Engineer: The target is the ribonuclease P protein component of Limosilactobacillus fermentum: MKKSYRIKKESDFQRVFETHNSVANHKFVIYQMQKPNQPHFRVGISVGKKVGNAVQRGWVKRRIRQTLLEVKPELKQDVDFLVIARKSAADLSMKEIKKNLVHALTLAHLFEEK

The starting nanobody is: DVQLVESGGGLVQAGGSLRLSCAASGFTFSDYFMYWGRQAPGKGREWVSGVSDSGEDIAYASSVKGRFTISRDNAKNTLYLQMNNLKPEDTALYYCARLAIIFGRRGIRRLIHWGQGTQVTVSS

Predicted complex (target, then binder):
């Protein structure tokens, strides 16, 4: 995913957290912040130490990125959002990550409705 | 044909409770994630809660967490929503939905089947 789609500044991450606008399932927490006039979405991914060691955290993070790439055409554009992996995400297969992340993104209203 | 038929709506005072049901037919209910959505007058649809095919993974919109409980009975092909401590802002047409996730070369897509809805009206 291109760098322009990533939240780069810690202050921008913090602003999204501070909206307190979140939805969670057992695997992921999604925070979001409306960004009117932003040409496309930006996303921050957080996989904390409770998920596992550096190798396992990297594996989970790459699978989240892959899922986001695959849903990208269907996502709302005028938003910043965070994907936070919970401890239970550590044991998911790629298919399970895709299903559970789509589930969380759906409940967060992050898909374009046609 | 996929059919989702909601029932159990009605008029209730603020602070009251209702239990919604969604009878499903025309598909293997136990294979699908199921959702409740709602649409208040003059607003777009919003998701309320969802439950995995096994019933083990449950999520809620922040506005209803702690007040609403989703459940499913795969033997009866029925989805439920227990709504407690209802507020006037919960007034909406409540929809049952089946979400299918399509994995393909062109990426991941969602296919959503909606029921007709059941009206919930919460007076102050």
């Amino acid at each position: 995913m291109k760098k322009s789609y990533r939240i780069k500044k810690e202050s921008d991450f913090q602003r999204v957290f501070e909206t307190h606008n979140s939805v969670a399932n057992h695997k992921f927490v999604i925070y979001q912040m409306q960004k009117p006039n932003q040409p496309h979405f930006r996303v921050g991914i957080s996989v904390g130490k409770k998920v596992g060691n550096a190798v396992q955290r990297g594996w989970v993070k790459r699978r989240i990125r892959q899922t986001l790439l695959e849903v990208k055409p269907e996502l709302k554009q005028d938003v910043d959002f965070l994907v936070i992996a919970r401890k239970s995400a550590a044991d998911l297969s790629m298919k399970e990550i895709k299903k559970n992340l789509v589930h969380a993104l759906t409940l967060a209203h992050l898909f374009e409705e046609k | 044909d996929v059919q989702l038929v909601e029932s159990g709506g009605g008029l209730v005072q603020a602070g009251g409770s209702l239990r919604l049901s969604c009878a499903a037919s025309g598909f293997t209910f136990s294979d699908y994630f199921m959702y409740w959505g709602r649409q208040a007058p003059g607003k777009g649809r919003e998701w309320v809660s969802g439950v995995s095919d096994s019933g083990e993974d449950i999520a809620y919109a922040s506005s209803v967490k702690g007040r609403f409980t989703i459940s499913r009975d795969n033997a009866k092909n029925t989805l439920y929503l227990q709504m407690n401590n209802l507020k006037p802002e919960d007034t909406a047409l409540y929809y049952c939905a089946r979400l299918a996730i399509i994995f393909g070369r062109r990426g991941i897509r969602r296919l959503i089947h909606w029921g007709q809805g059941t009206q919930v009206t919460v007076s102050s």

How does it sit?

Analyst: The complexes here are modeled, so both structures and outcomes are predictions rather than measurements. Numbering runs sequentially along each chain, without an antibody scheme.

The nanobody covers the target helix spanning Lys95 to Leu107, using Phe33 and Tyr35 from CDR1, framework Trp47, and Leu99, Ile101 and Phe103 from CDR3. In CDR2, Glu56, Asp57 and Ala59 meet the target loop from Asn25 to Lys27. Further along CDR3, Ile108 makes a backbone hydrogen bond with target Glu70, and binder Arg110 forms a salt bridge with target Glu113.

Engineer: What does Asp57→Tyr do in CDR2?

Analyst: It is predicted to be harmless, with no real gain, so the parent stays. Aspartate hydrogen-bonds to target His26 and pairs with Lys27, whereas tyrosine lies against target Ala24, Asn25 and His26. The broader packing may offset the lost polar contacts.

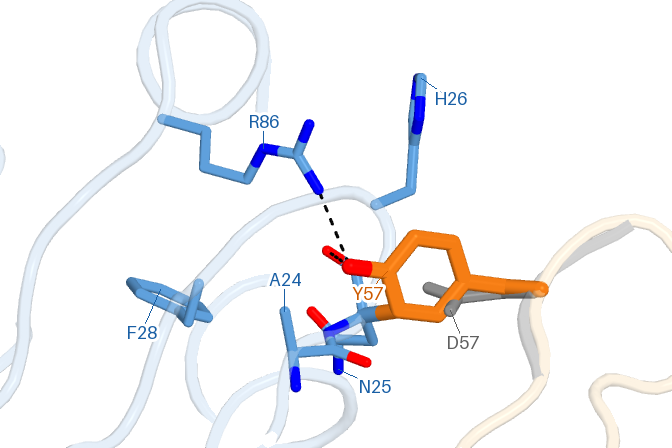
Asp57→Tyr near target Ala24, Asn25 and His26, with the old side chain in gray overlaid on the new pose, the new one in orange and target residues in blue. Here and below, any dashes link polar atoms that lie close in one sampled model; the discussion ignores those that don't recur across predictions.

Engineer: And Ala59→Thr, in the same loop?

Analyst: Predicted affinity decreases. Alanine fits against target Asn25 and Leu107, and a branched side chain may crowd that spot. The variant has no reliable pose in which to check this.

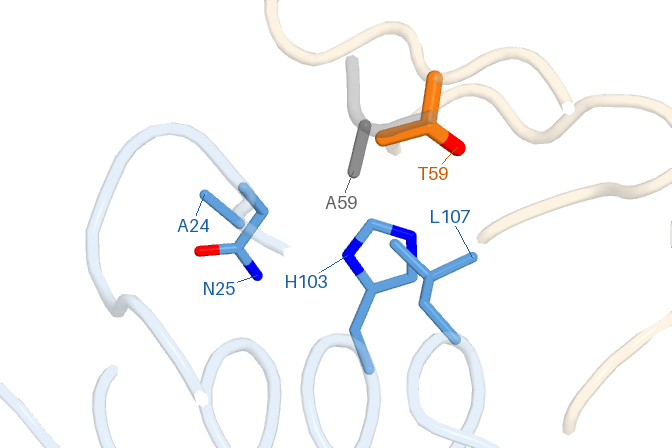
Ala59→Thr beside target Asn25, His103 and Leu107.

Engineer: What about Asp57→Phe with Ala59→Asp?

Analyst: The pair underperforms badly in silico, and its placement is uncertain. Phenylalanine cannot reproduce the polar bonds to target His26 and Lys27, while the new aspartate would put a charge beside target Leu107. Either could be responsible.

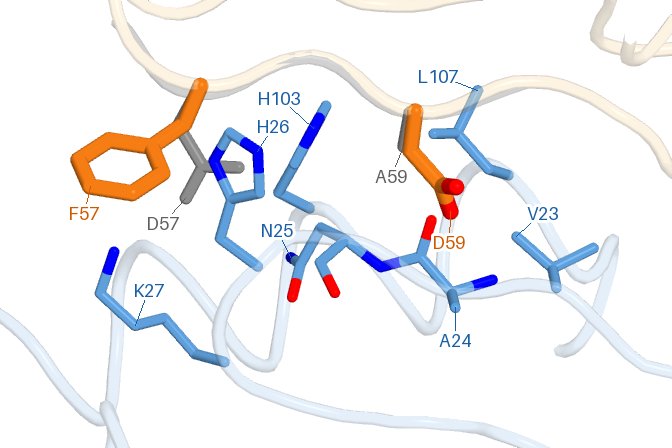
Asp57→Phe and Ala59→Asp overlaid on the parent's pose, near target Asn25, His26, Lys27 and Leu107.

Engineer: Suppose Ile58→Val in CDR2 comes with Arg110→Tyr in CDR3.

Analyst: That is predicted to destabilize the complex greatly. Ile58 only grazes target Ala24 and Asn25, but the arginine rests on target Val102 and Phe111 and pairs with Glu113. Losing that charge is a plausible cost, though the mutations are not separated and the new pose is unresolved.

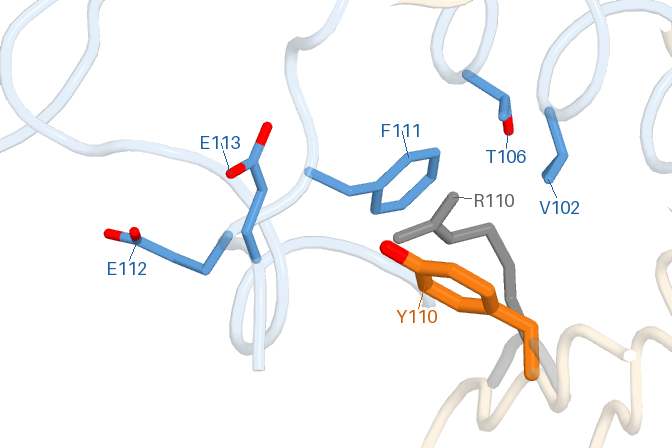
Arg110→Tyr near target Val102, Phe111 and Glu113.

Engineer: How does Ile101→Leu fare in CDR3?

Analyst: It outperforms the parent in silico and is carried forward. Both side chains touch target Lys99 and Val102. Elsewhere, binder Tyr35 gains contact with target Thr106, and binder Phe103 leaves target Lys95. Leucine's shape may suit the helix surface better, but the contacts give no clear explanation.

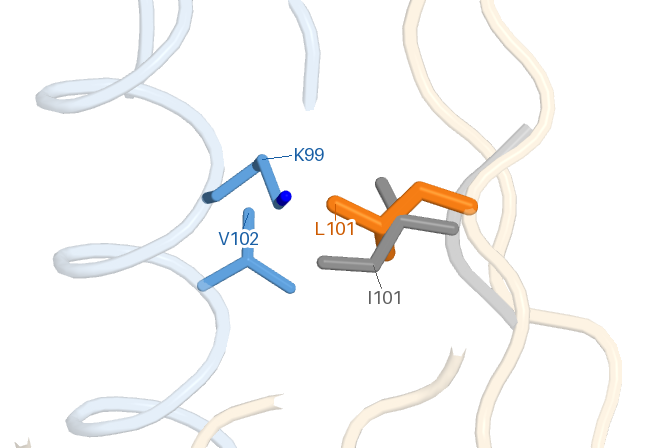
Ile101→Leu against target Lys99 and Val102.

Engineer: On that parent, what does nearby Leu99→Asn do?

Analyst: It is predicted to be harmful, so leucine stays. Packing against target Thr106 becomes a hydrogen bond to the same residue. That bond may not repay the cost of stripping water from an amide and giving up a hydrophobic contact.

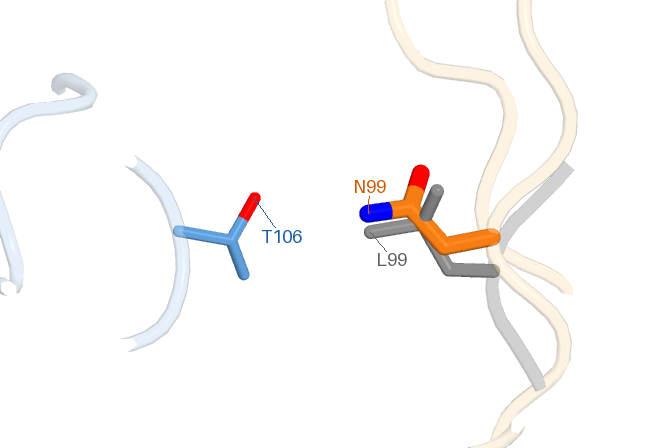
Leu99→Asn beside target Thr106.

Engineer: What happens with Ala59→Leu plus Arg110→Glu?

Analyst: Predicted affinity decreases sharply, and no dependable pose emerges. Leucine adds bulk beside target Asn25. The parent's arginine bonds to target Thr106 and Glu113, so glutamate there would face a like charge. Crowding, repulsion or both could explain the loss.

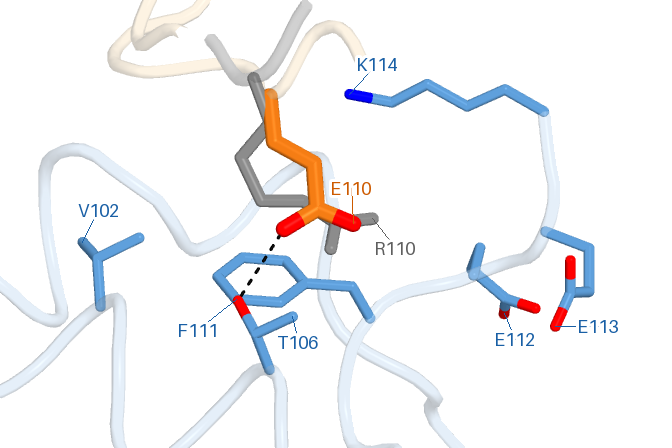
Arg110→Glu near target Thr106, Phe111 and Glu113.

Engineer: And Asp57→Asn, back in CDR2?

Analyst: Predicted affinity increases greatly, making this the parent. The salt bridge to target Lys27 goes, but asparagine keeps the bond to the backbone of target His26, adds one to target Asn100, and bonds through its own backbone to target His103. An amide can donate hydrogen bonds as well as accept them, which may help it link the target's loop and helix. The gain comes even though binder Asp53 also loses its salt bridge to target Lys99.

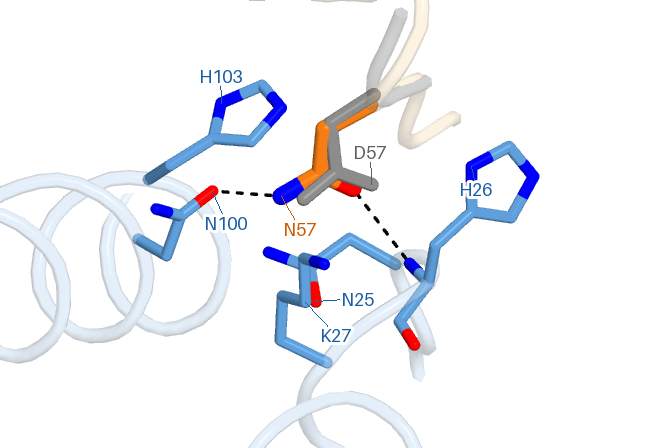
Asp57→Asn among target His26, Lys27, Asn100 and His103.

Engineer: What about Gly107→Ser in CDR3?

Analyst: It performs about level with the parent in silico and is not adopted here. Either residue only brushes target Glu70, so the added hydroxyl seems to have little to do.

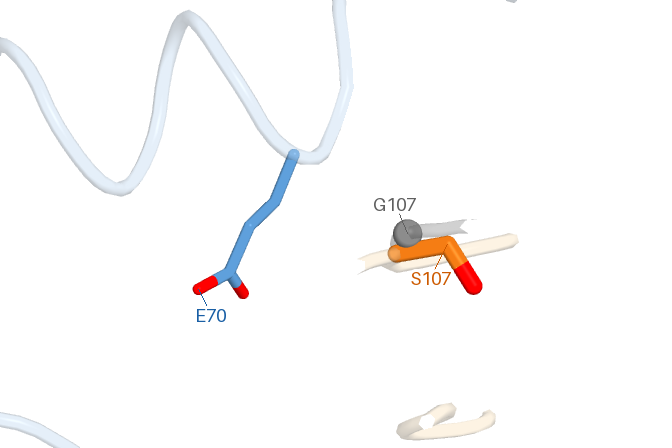
Gly107→Ser near target Glu70.

Engineer: How do Gly50→Ser and Val51→Arg do together in CDR2?

Analyst: They are predicted to be very harmful. Both original residues lie at the edge of contact with target His103, and the glycine also approaches target Leu107. Larger side chains might crowd the helix or disturb the binder's loop, but there is no trustworthy pose and neither mutation can be singled out.

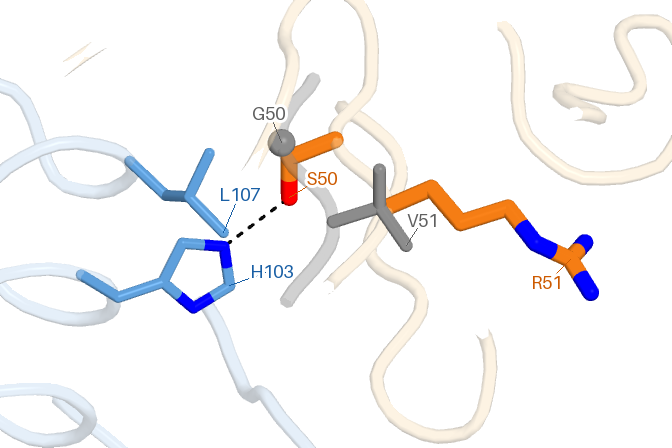
Gly50→Ser and Val51→Arg near target His103 and Leu107.

Engineer: Take Glu56→Leu in CDR2 together with Gly107→Ser.

Analyst: This variant is predicted to stabilize the complex, and both mutations are kept. Glu56 can bond through its backbone to target His26, while leucine has no lasting target contact and serine still only skims target Glu70. Target His103 now bonds to the backbone of binder Gly50 instead of binder Tyr35 and Asn57. Since serine alone is neutral, leucine or the combination probably matters, perhaps by changing how CDR2 settles.

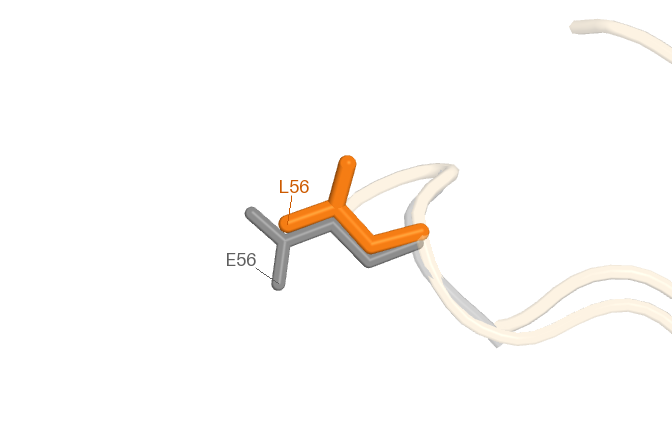
Glu56→Leu, with no target residue close enough to be drawn.

Engineer: What about Tyr35→Arg in CDR1 with Ile112→Leu in CDR3?

Analyst: The variant underperforms by a wide margin in silico and cannot be placed with confidence. Tyrosine spreads across target His103, Thr106 and Leu107, whereas the isoleucine hardly reaches target Glu113. Trading that ring for a flexible, charged chain looks costly, although its share of the loss is unknown.

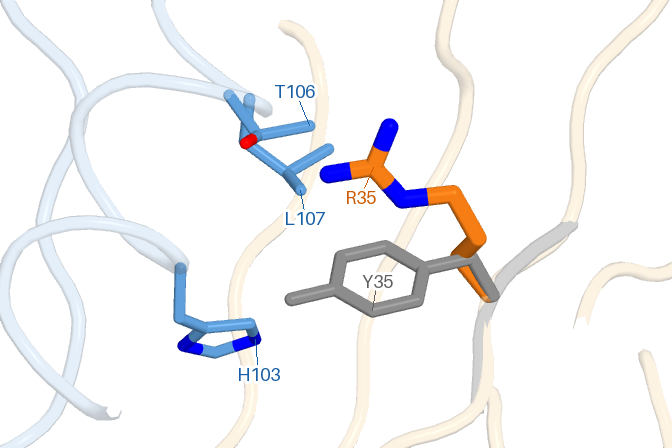
Tyr35→Arg overlaid on the parent's pose beside target His103, Thr106 and Leu107.

Engineer: And Phe33→Trp in CDR1?

Analyst: Predicted affinity decreases. Phenylalanine touches target Lys99, Asn100 and His103, and tryptophan loses the lysine contact. The hydrogen bonding of target His103 also switches from binder Gly50 back to Tyr35, suggesting that the larger ring alters the fit against the helix.

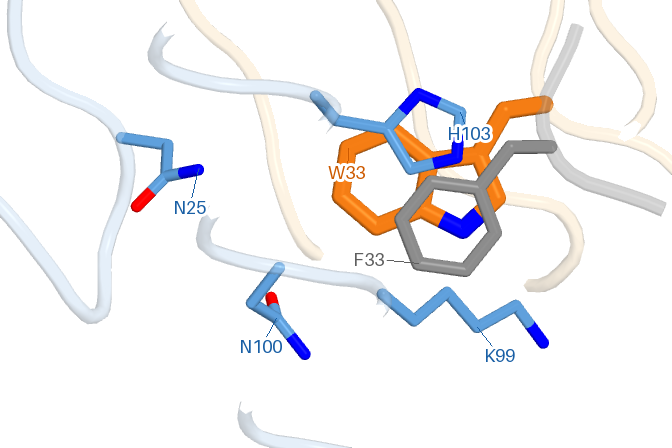
Phe33→Trp near target Lys99, Asn100 and His103.

Engineer: How does Phe33→His with Ala59→His compare?

Analyst: It is predicted to destabilize the complex severely. Binder His33 retains only target His103 from the old ring's contacts. Binder His59 keeps target Leu107, leaves Asn25, and reaches Val23 and the backbone of Ala24 on the target's strand. Reduced helix coverage and added bulk could both contribute.

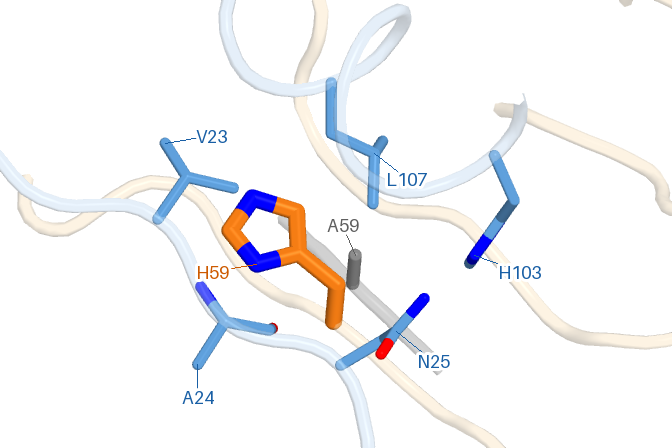
Ala59→His near target Val23, Ala24, Asn25 and Leu107.

Engineer: What does Ala59→Gln do by itself?

Analyst: Predicted affinity decreases steeply. Glutamine keeps alanine's partners, adds packing with target Ala24 and His103, and hydrogen-bonds to target Asn25 and the His103 backbone. Meanwhile, binder Gly50 loses its bond to target His103. Together with the threonine result, this suggests that staying small matters more here than adding contacts.

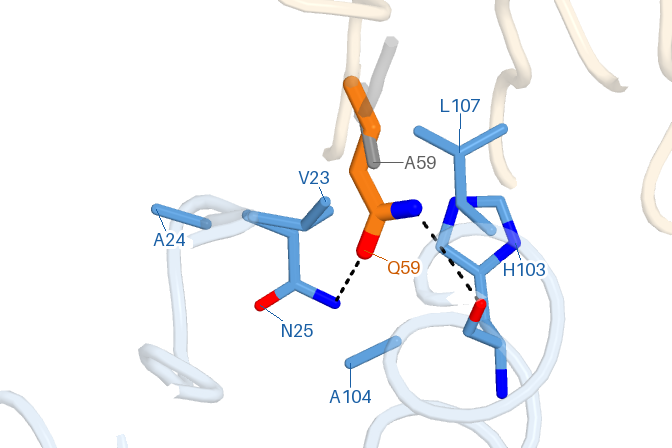
Ala59→Gln among target Ala24, Asn25, His103 and Leu107.

Engineer: And Gly50→Gln in CDR2?

Analyst: It underperforms the parent in silico. Glycine's backbone bond to target His103 gives way to a glutamine that bonds to that residue's backbone and leans on it and target Leu107. Binder Tyr35 and Ala59 both lose contact with that leucine, so the long side chain may displace its neighbors.

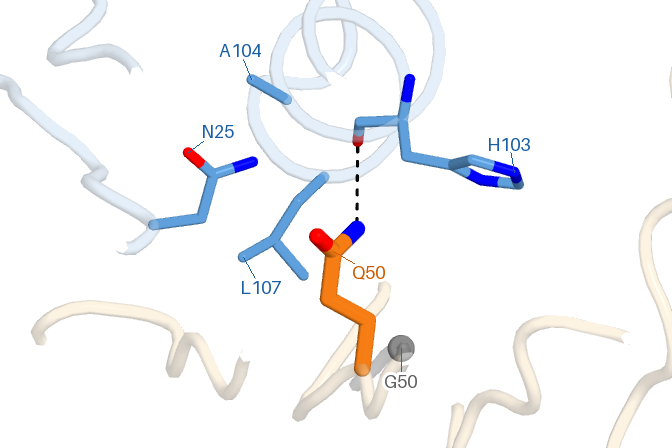
Gly50→Gln beside target His103, Ala104 and Leu107.

Engineer: What follows from Ile112→Arg in CDR3?

Analyst: It is predicted to be strongly harmful. A glancing contact with target Glu113 becomes a salt bridge, but the nanobody shifts. Binder Phe33 slides from target Lys99 and Asn100 to Thr106 and Leu107, and binder Tyr35 loses its packing against target His103. The new charge pair appears to come at the expense of the central fit.

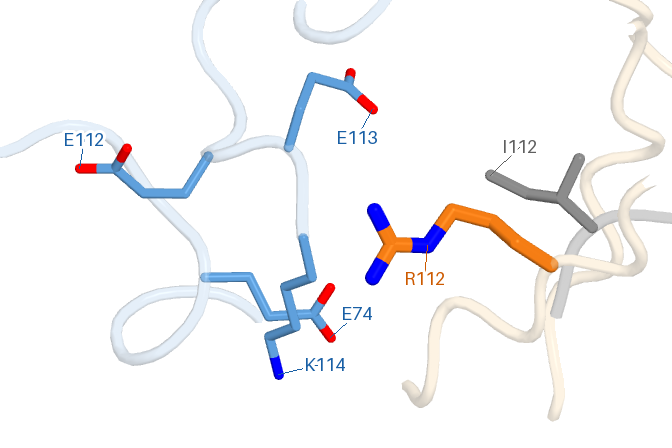
Ile112→Arg near target Glu74, Glu112 and Glu113.

Engineer: What about Asn57→His in CDR2 with Phe103→Tyr in CDR3?

Analyst: Predicted affinity decreases greatly, and the parent stands. Histidine sits loosely near target His26 and Asn100, without asparagine's hydrogen bonds to them. Tyrosine contacts target Lys98 just as phenylalanine does. The lost bonds offer an explanation, but a cost from tyrosine cannot be excluded.

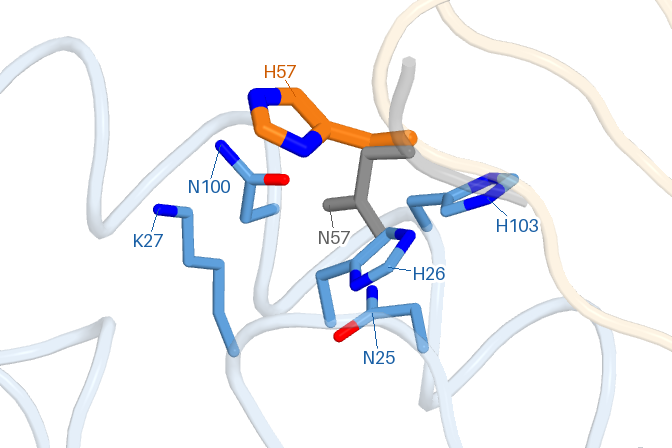
Asn57→His near target His26, Lys27, Asn100 and His103.

Engineer: Which design ranks highest overall?

Analyst: The one carrying Glu56→Leu, Asp57→Asn, Ile101→Leu and Gly107→Ser. It far outperforms the start in silico, and its interface is modeled with confidence. Its sequence is: DVQLVESGGGLVQAGGSLRLSCAASGFTFSDYFMYWGRQAPGKGREWVSGVSDSGLNIAYASSVKGRFTISRDNAKNTLYLQMNNLKPEDTALYYCARLALIFGRRSIRRLIHWGQGTQVTVSS

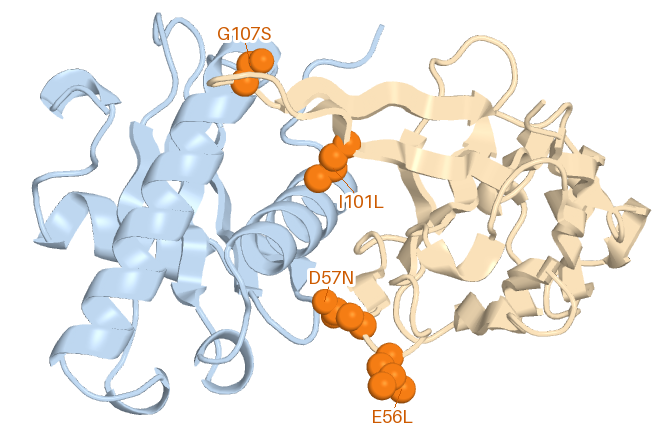
The whole final complex, with the target in pale blue, the binder in pale orange and side chains that differ from the start as orange spheres.

Engineer: So what does this target want from a binder?

Analyst: The predictions favor aromatic and hydrophobic cover along the target helix from Lys98 to Leu107, supplied by binder Phe33, Tyr35, Trp47, Leu101 and Phe103. Single mutations support phenylalanine over tryptophan at binder position 33, leucine over asparagine at 99, and leucine over isoleucine at 101.

At binder position 57 they favor a neutral amide, joining the backbone of target His26 to target Asn100. Nearby, binder Gly50 and Ala59 do best left small. Binder Ile108 holds against target Glu70 and Val71, and binder Arg110 pairs with target Glu113, though the case for keeping that arginine rests on contacts and double mutations. Any benefit from binder Leu56 and Ser107 appears indirect.

The predictions argue against bulk at binder positions 50 and 59, arginine at 112, and more generally any added hydrogen bond or salt bridge that costs the nanobody its close fit on the helix.